Designing a helical minibinder against Neisseria NhhA

The starting design is a 66-residue minibinder of three helices, lying across a sheet of strands in the Neisseria autotransporter adhesin NhhA. Every structure and binding outcome described here is computed, not measured.

Target sequence: MKDGKDGKDGKDADGTFGLVDETGTTDGSISKQLNNTIQIKGDAGTKVQVFDKATGKTSEKEVQNIFVKKDGDALKVSLNPDLTVNSVTTNELKAGPVTINQGGIDAGNTTIKNVAPGKNGTDAVNVDQLNQKFGDVNSNVNKVDNNARAGVAQALATAGLPQAYLPGKSMLAIGGGHYRGETGYAVGFSSISDGGNWIIKGTASGNSRGHFGATAAVGYQW

Starting binder sequence: SEYKNGILLFLSMAKLNKELVKDSNPEAGKAYEEIIEIVKRHIADPDSKPNDIIEEIAEVILRAPN

The predicted pose of the binder on its target:
């Protein structure tokens, strides 16, 4: 300001100006004579926690997110385009096609990579987990199919057994069956009463899977 | 067990067939008695398997007289 150069003192000789921080207090203020400068600094030396993938650990590092640089007749305050911070609180985060907000995560039709195998009921599953479970299911389905085929082969062996046809006679019978790669075995016996009216029959059967079946039957004819 | 229940059913029918024919067809009765003894052994054997009993009964059938 003009003054004090005309032999008047006071304001020119006392010429100071000040800045104050957001506290607005004497402790948050600086004052300089008008022929000096006040330094406005960025945030160099800011300490943040950074995951170091080479060590697999989080460690403290010093970074600078805010720069203050001369740009012509002005001071340019700029943001580091590669921000490094401990946390971000926001209503929405956009990273390319990915959006994270109150509604959850929209992956924007992109894959989510490096998903660890889920363990708890609310965890995500990965493709390897799904393939393993489908492999287990397919193995179980094949076992059920083979057991069913063996049962049919066993039933064919039993159904093919002959029986006694003459009054007062008995028959012992052996049968085999084959169905879709599985083999069945059956033995049986039957007897007809002397009057020819009653027939009594029993069978036992097995298959290539080691299963067992039995039948009992009584018939009356006239 | 499931296997043992099926064997008991088979045993019951073999006994019934034996009683039906024991006086009128002694040769058939003898075959039924042999089957009954085979089945009783497999009932008493905790290690018995289905194909073992089928094989033993098949051997009785293969030795049956002409």
């Amino acid at each position: 300001m003009k003054d004090g150069k005309d032999g008047k003192d006071g304001k020119d000789a006392d010429g100071t100006f000040g800045l104050v921080d957001e506290t607005g207090t004497t402790d948050g203020s600086i004052s300089k004579q008008l022929n000096n400068t006040i330094q406005i600094k960025g945030d160099a030396g800011t300490k943040v926690q950074v995951f170091d993938k080479a060590t697999g650990k989080t460690s403290e590092k010093e970074v600078q997110n805010i720069f203050v640089k001369k740009d012509g007749d002005a001071l340019k305050v700029s943001l580091n385009p590669d921000l490094t911070v401990n946390s971000v609180t926001t209503n929405e985060l956009k990273a390319g096609p990915v959006t994270i907000n109150q509604g959850g995560i929209d992956a924007g039709n992109t894959t989510i990579k490096n998903v660890a195998p889920g363990k708890n009921g609310t965890d995500a599953v990965n493709v390897d987990q799904l393939n393993q479970k489908f492999g287990d299911v397919n193995s179980n389905v094949n076992k059920v199919d083979n057991n069913a085929r063996a049962g049919v082969a066993q039933a064919l062996a039993t159904a093919g057994l002959p029986q006694a046809y003459l009054p007062g006679k008995s028959m012992l019978a052996i049968g085999g069956g084959h169905y879709r790669g599985e083999t069945g075995y059956a033995v049986g016996f039957s007897s007809i009463s002397d009057g020819g009216n009653w027939i009594i029959k029993g069978t036992a059967s097995g298959n290539s899977r080691g299963h067992f079946g039995a039948t009992a039957a009584v018939g009356y004819q006239w | 067990s499931e296997y043992k229940n099926g064997i008991l059913l088979f045993l019951s029918m073999a006994k019934l067939n034996k009683e039906l024919v024991k006086d009128s067809n002694p040769e058939a009765g003898k075959a039924y008695e042999e089957i009954i003894e085979i089945v009783k052994r497999h009932i008493a054997d905790p290690d018995s398997k289905p194909n073992d009993i089928i094989e033993e009964i098949a051997e009785v059938i293969l030795r049956a007289p002409n």

Helices 1 and 3 cover a largely nonpolar surface that includes the target's Ile174, Val187, Phe189, Ile200 and Phe212, while helix 2 reaches Ser170 and Ser191. Throughout, residues numbered up to 66 are the binder's and higher numbers are the target's. Each variant is compared with the parent, the best design so far.

What does p.Lys15Glu do? Lys15, in helix 1, has no lasting contact with the target. Predicted affinity is essentially unchanged, and the edit is not kept. Glu15 makes no steady contact either, which may explain why reversing the charge matters so little.

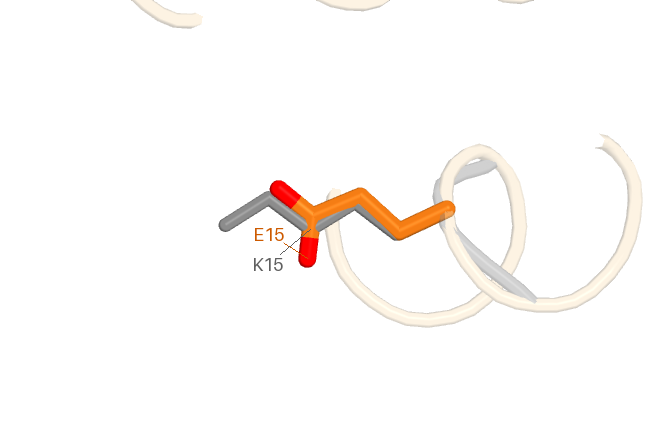
The site of p.Lys15Glu, with no target residue near enough to draw; close-ups show old side chains in gray, new ones in orange and target residues in blue. These views use one predicted model apiece and draw its polar contacts as dashes; some don't hold up in repeat predictions, and the text doesn't count them.

How does p.Tyr32Leu fare? Tyr32, in helix 2, rests against Ser170 and Phe189 and hydrogen-bonds to Ser170, Ser191 and the Ser190 backbone. The variant is predicted to bind worse and is set aside. Leucine still touches Phe189 but has no hydroxyl, so the lost hydrogen bonds are a likely cause.

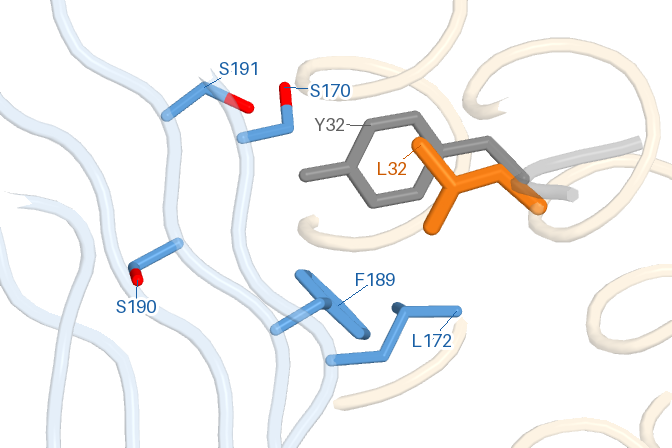
The p.Tyr32Leu edit beside Ser170, Phe189, Ser190 and Ser191.

What about p.Tyr32Trp + p.Pro50Leu? Tyr32 bonds to the serines, while Pro50, in helix 3, lies against Gly210, His211 and Phe212. The pair is computed to be highly unfavorable and is dropped. No reliable bound arrangement emerges. Tryptophan may fit the serine patch poorly, or losing proline may disturb helix 3; the effects cannot be separated.

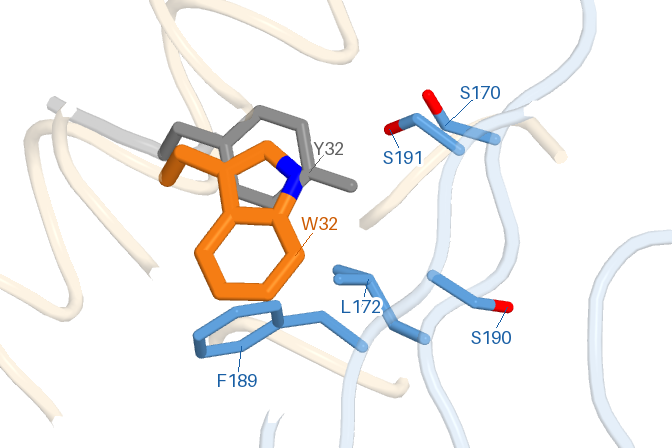
The p.Tyr32Trp edit near Ser170, Phe189 and Ser191, with the variant overlaid on the parent's pose.

Does p.Ile7Leu make a difference? Ile7, in helix 1, sits against Phe212. The variant outperforms the parent in silico and takes its place. Leu7 touches the same ring, so the contacts do not explain the gain. Leucine's greater preference for helices, or a subtly better fit, could be responsible.

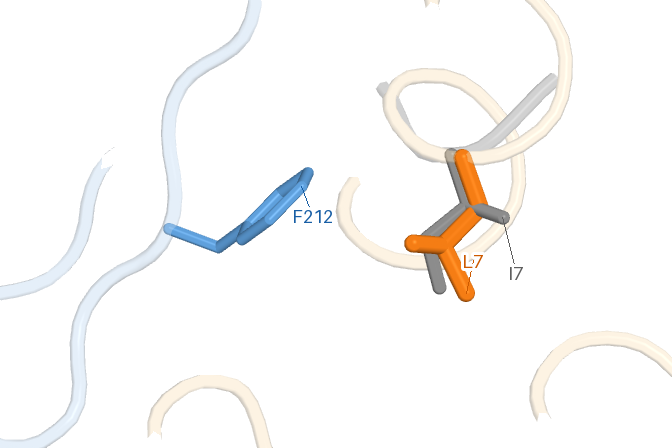
The p.Ile7Leu edit next to Phe212.

What follows from p.Gly6Asp + p.Lys15Glu? Gly6 only grazes Phe212 and Ala214, and Lys15 stays clear of the target. The modelled interface improves, and both edits pass into the new parent. Asp6 now lies against Phe212, as do Ile53 and Ile54, although Ile54 leaves Val187 and Ala204. Glu15 remains out of contact and was neutral alone in the starting design, so Asp6 is the likelier contributor, perhaps by adding surface against the ring and stiffening the helix.

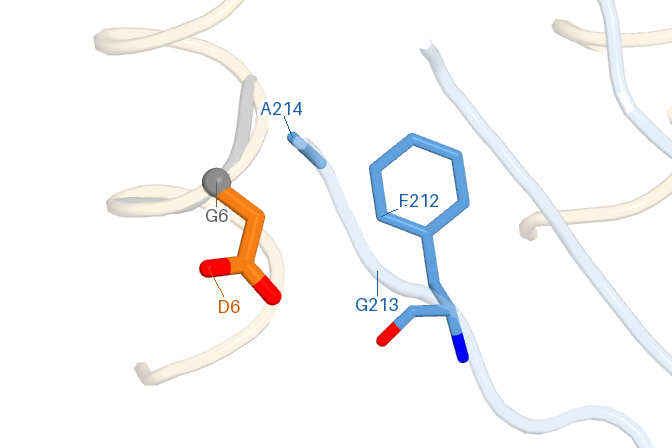
The p.Gly6Asp edit beside Phe212, Gly213 and Ala214.

How does p.Tyr32Leu + p.Ile53Leu compare? Tyr32 still bonds to the serines, and Ile53, in helix 3, touches Phe212. Predicted affinity decreases, so the parent stays. Leu53 keeps its contact, whereas Leu32 retains only Phe189, and Ile35 slips off that ring. This echoes p.Tyr32Leu alone and points to the missing tyrosine.

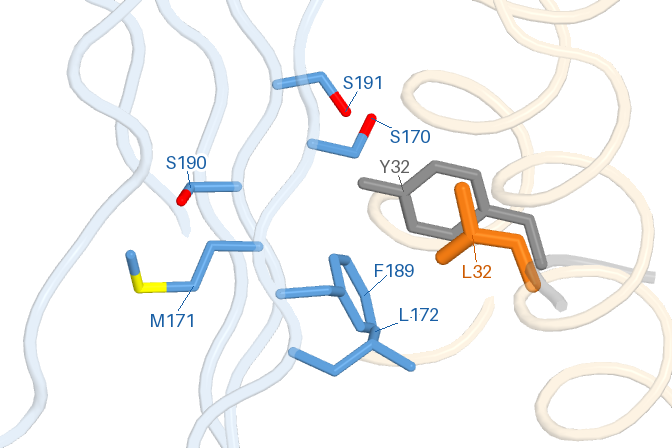
The p.Tyr32Leu edit with Ser170, Phe189, Ser190 and Ser191.

What happens with p.Asp6Glu + p.Ile61Arg? Asp6 meets Phe212, and Ile61, in helix 3, nestles among Leu172, Ala173, Ile174 and Val187. This variant underperforms in silico and is discarded. Glu6 still reaches Phe212, but Arg61 holds no steady contact. A charged side chain probably suits that nonpolar patch poorly, though neither edit is tested alone.

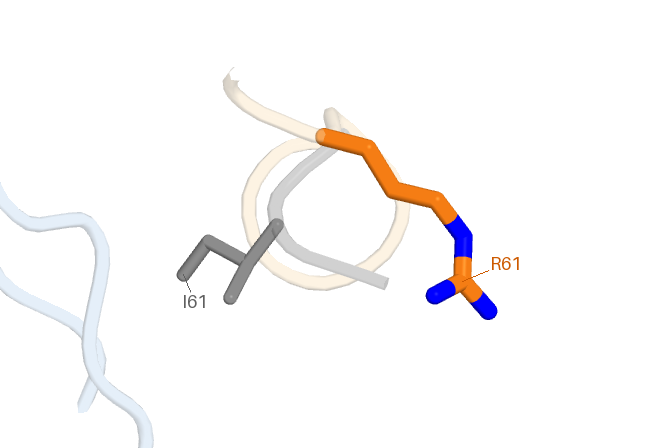
The p.Ile61Arg edit, with the parent overlaid on the variant's pose and no target residue near enough to draw.

And p.Asp6Ser + p.Tyr32Asp? The original side chains touch Phe212 and the serine patch with Phe189, respectively. The variant is predicted to bind much worse and goes no further. Ser6 stays on Phe212, but Asp32 loses hold of the target. Asn17 also loses its hydrogen bond to the Ser191 backbone, and Ser24 its bond to Asp194. Aspartate is plausibly too short and too charged to replace tyrosine, though Ser6 may share the blame.

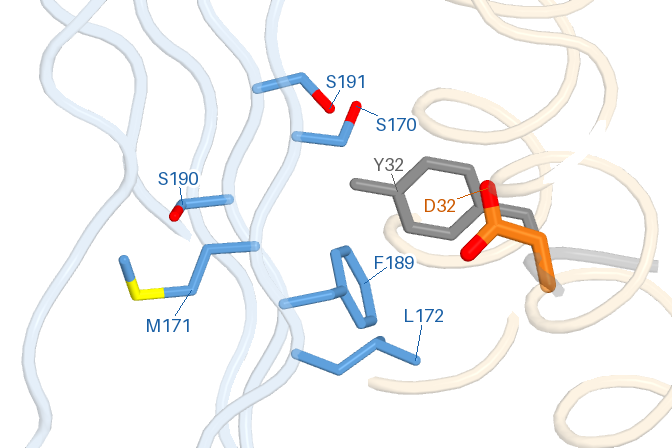
The p.Tyr32Asp edit near Ser170, Phe189, Ser190 and Ser191.

What comes of p.Leu9Ile + p.Met13Phe? In helix 1, Leu9 covers Ala214, Thr215 and Ala216, while Met13 touches Phe189, Gly202 and Ala216. The modelled interface deteriorates, and neither edit is retained. Ile9 merely brushes Ala216. Phe13 leaves Gly202 and spreads to Ile200, Ala217 and Val218, while Tyr32 loses its bond to Ser170. The new shapes may keep the helix from seating closely, despite the ring's wider reach.

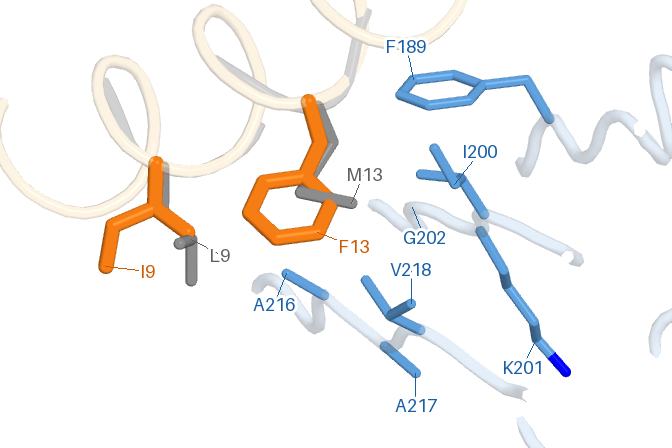
The p.Leu9Ile + p.Met13Phe edits with Phe189, Ile200, Gly202, Ala216 and Val218.

Where does p.Val21Ala + p.Ile57Glu lead? Val21, in helix 1, skims Ser170 and Ser191, and Ile57, in helix 3, touches Val187. Predicted binding stays about level, and the parent is retained. Ala21 makes the same glancing contacts, and Glu57 still meets Val187, perhaps through the nonpolar part of its side chain. Ile54 regains Val187 and Ala204, which may offset the loss of Asn25's hydrogen bond to the Gly168 backbone.

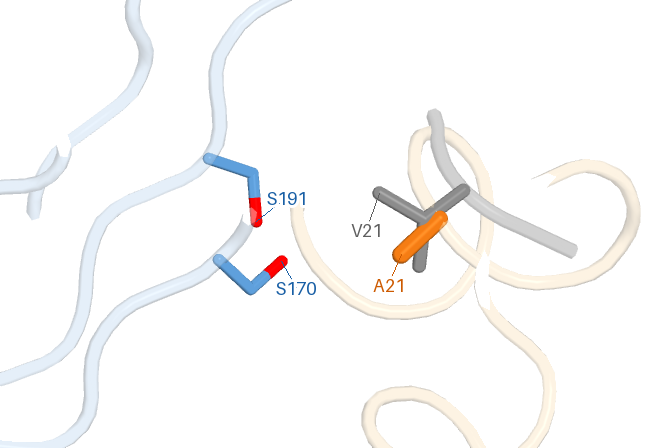
The p.Val21Ala edit beside Ser170 and Ser191.

What is the effect of p.Tyr3Gly + p.Leu20Tyr? Toward opposite ends of helix 1, Tyr3 leans on Phe212 and Leu20 on Ser191, Ser193 and Ile200. Predicted affinity decreases sharply, and the variant is rejected. Gly3 hardly reaches Phe212, Ile53 also leaves that ring, and Tyr20 loses Ser191. Uncovering Phe212 and adding bulk at position 20 could each contribute.

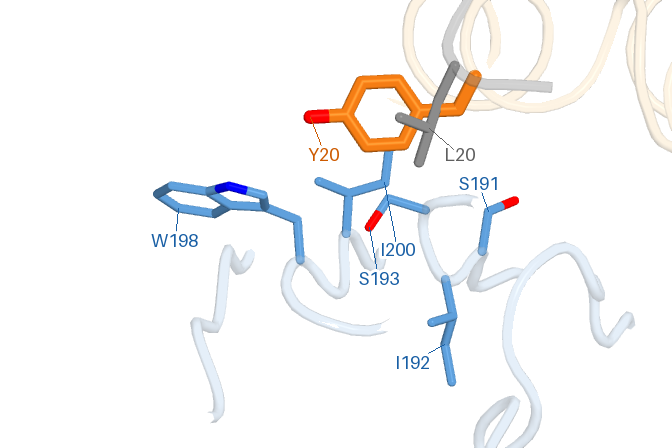
The p.Leu20Tyr edit near Ser191, Ser193 and Ile200.

How does p.Ile38Thr + p.Pro65Ala turn out? Neither Ile38, in helix 2, nor Pro65, at the end of helix 3, steadily touches the target. The pair is computed to be favorable and gives the new parent. Thr38 and Ala65 also stay out of contact, and Ile61 loses Ala173, so the contacts offer no explanation. An effect on the binder's own fold is possible, but neither edit can be credited individually.

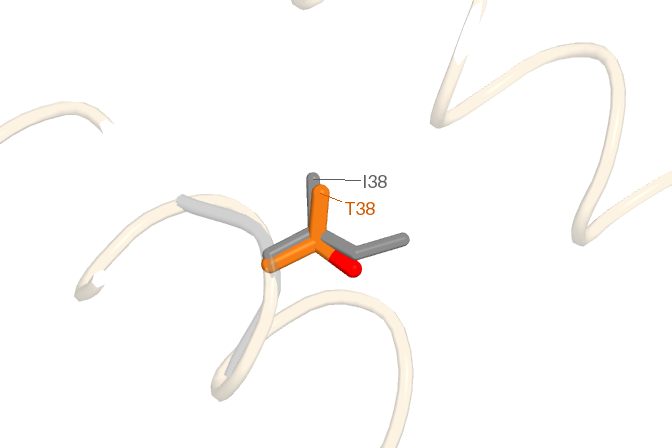
The site of p.Ile38Thr, with no target residue near enough to draw.

What does p.Phe10Arg change? Phe10, in helix 1, lies over Phe189, Gly202, Thr203 and Ala204. The variant underperforms severely in silico and is not kept. It has no dependable bound pose. The small glycine and alanine probably leave a flat floor suited to an aromatic ring, where a buried charge would be costly.

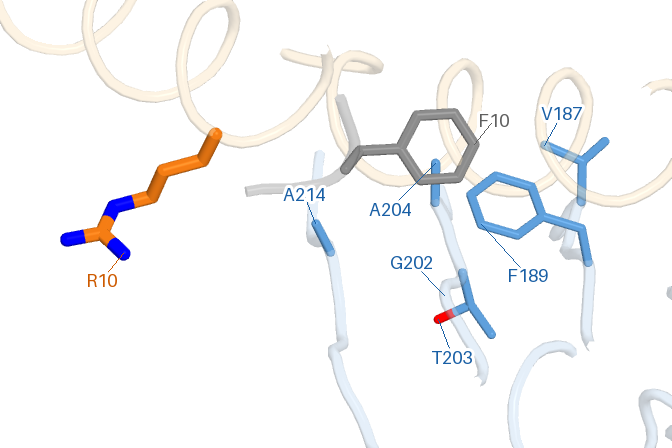
The p.Phe10Arg edit near Phe189, Gly202 and Ala204, with the variant overlaid on the parent's pose.

What about p.Asp6Thr + p.Phe10Ile? Asp6 sits on Phe212, and Phe10 spans Phe189 and the stretch from Gly202 to Ala204. This variant is predicted to bind worse, leaving the parent in place. Thr6 adds Ala214, which Leu9 loses. Ile10 keeps Phe189 and Ala204 but trades Gly202 and Thr203 for Phe212 and Ala214. Nonpolar character alone may not replace the flat ring, although Thr6 could also matter.

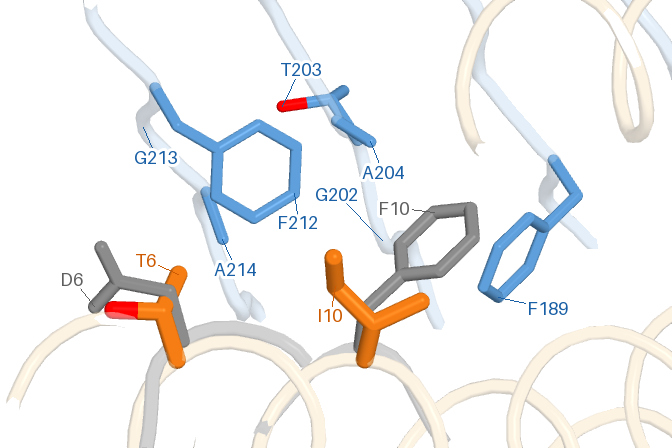
The p.Asp6Thr + p.Phe10Ile edits with Phe189, Gly202, Ala204, Phe212 and Ala214.

Does p.Asn51Arg alter anything? In this parent, Asn51 of helix 3 touches and hydrogen-bonds to Tyr185. The variant performs about equally in silico and is not adopted. Arg51 has no steady contact, suggesting that the bond to Tyr185 contributes little.

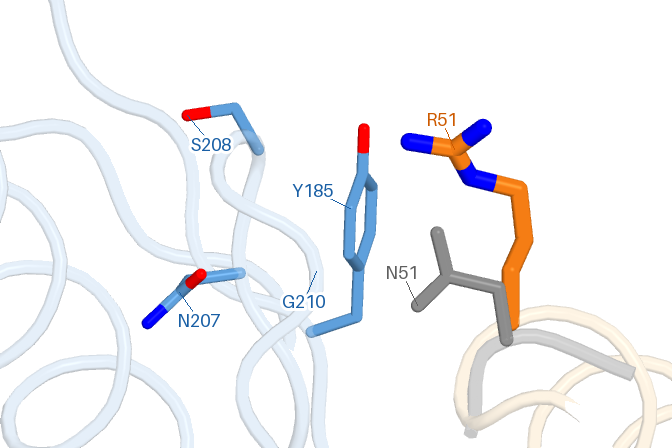
The p.Asn51Arg edit near Tyr185 and Asn207.

The best design overall carries p.Gly6Asp + p.Ile7Leu + p.Lys15Glu + p.Ile38Thr + p.Pro65Ala. It is predicted to bind far better than the starting design, with a confidently modelled interface.

Final binder sequence: SEYKNDLLLFLSMAELNKELVKDSNPEAGKAYEEIIETVKRHIADPDSKPNDIIEEIAEVILRAAN

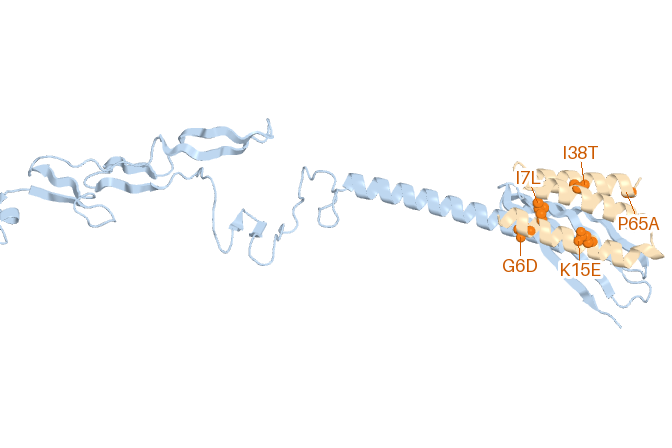
The final complex, with the target in pale blue, the binder in pale orange and side chains that differ from the start as orange spheres.

For this target, the predictions favor close nonpolar packing across the sheet, with hydrogen bonds at its serine patch. The clearest preferences are phenylalanine at binder position 10, over Phe189 and Gly202, and tyrosine at 32, joining that packing to the serines. Leucine is preferred to isoleucine at 7, where it surrounds Phe212 together with Tyr3, Asp6, Pro50, Ile53 and Ile54. Evidence from paired edits supports keeping Tyr3, Leu9, Met13, Leu20 and a nonpolar residue at 61. The hydrogen bonds from Asn17 to Ser191 and Ser24 to Asp194 persist but are not tested directly.

The predictions argue against charge at 10, and probably at 32 and 61, against losing the tyrosine hydroxyl, and more tentatively against glycine at 3 or larger rings at 13 and 20. Positions 15, 21, 51 and 57 appear more tolerant, and even positions outside the interface, such as 38 and 65, can influence predicted binding.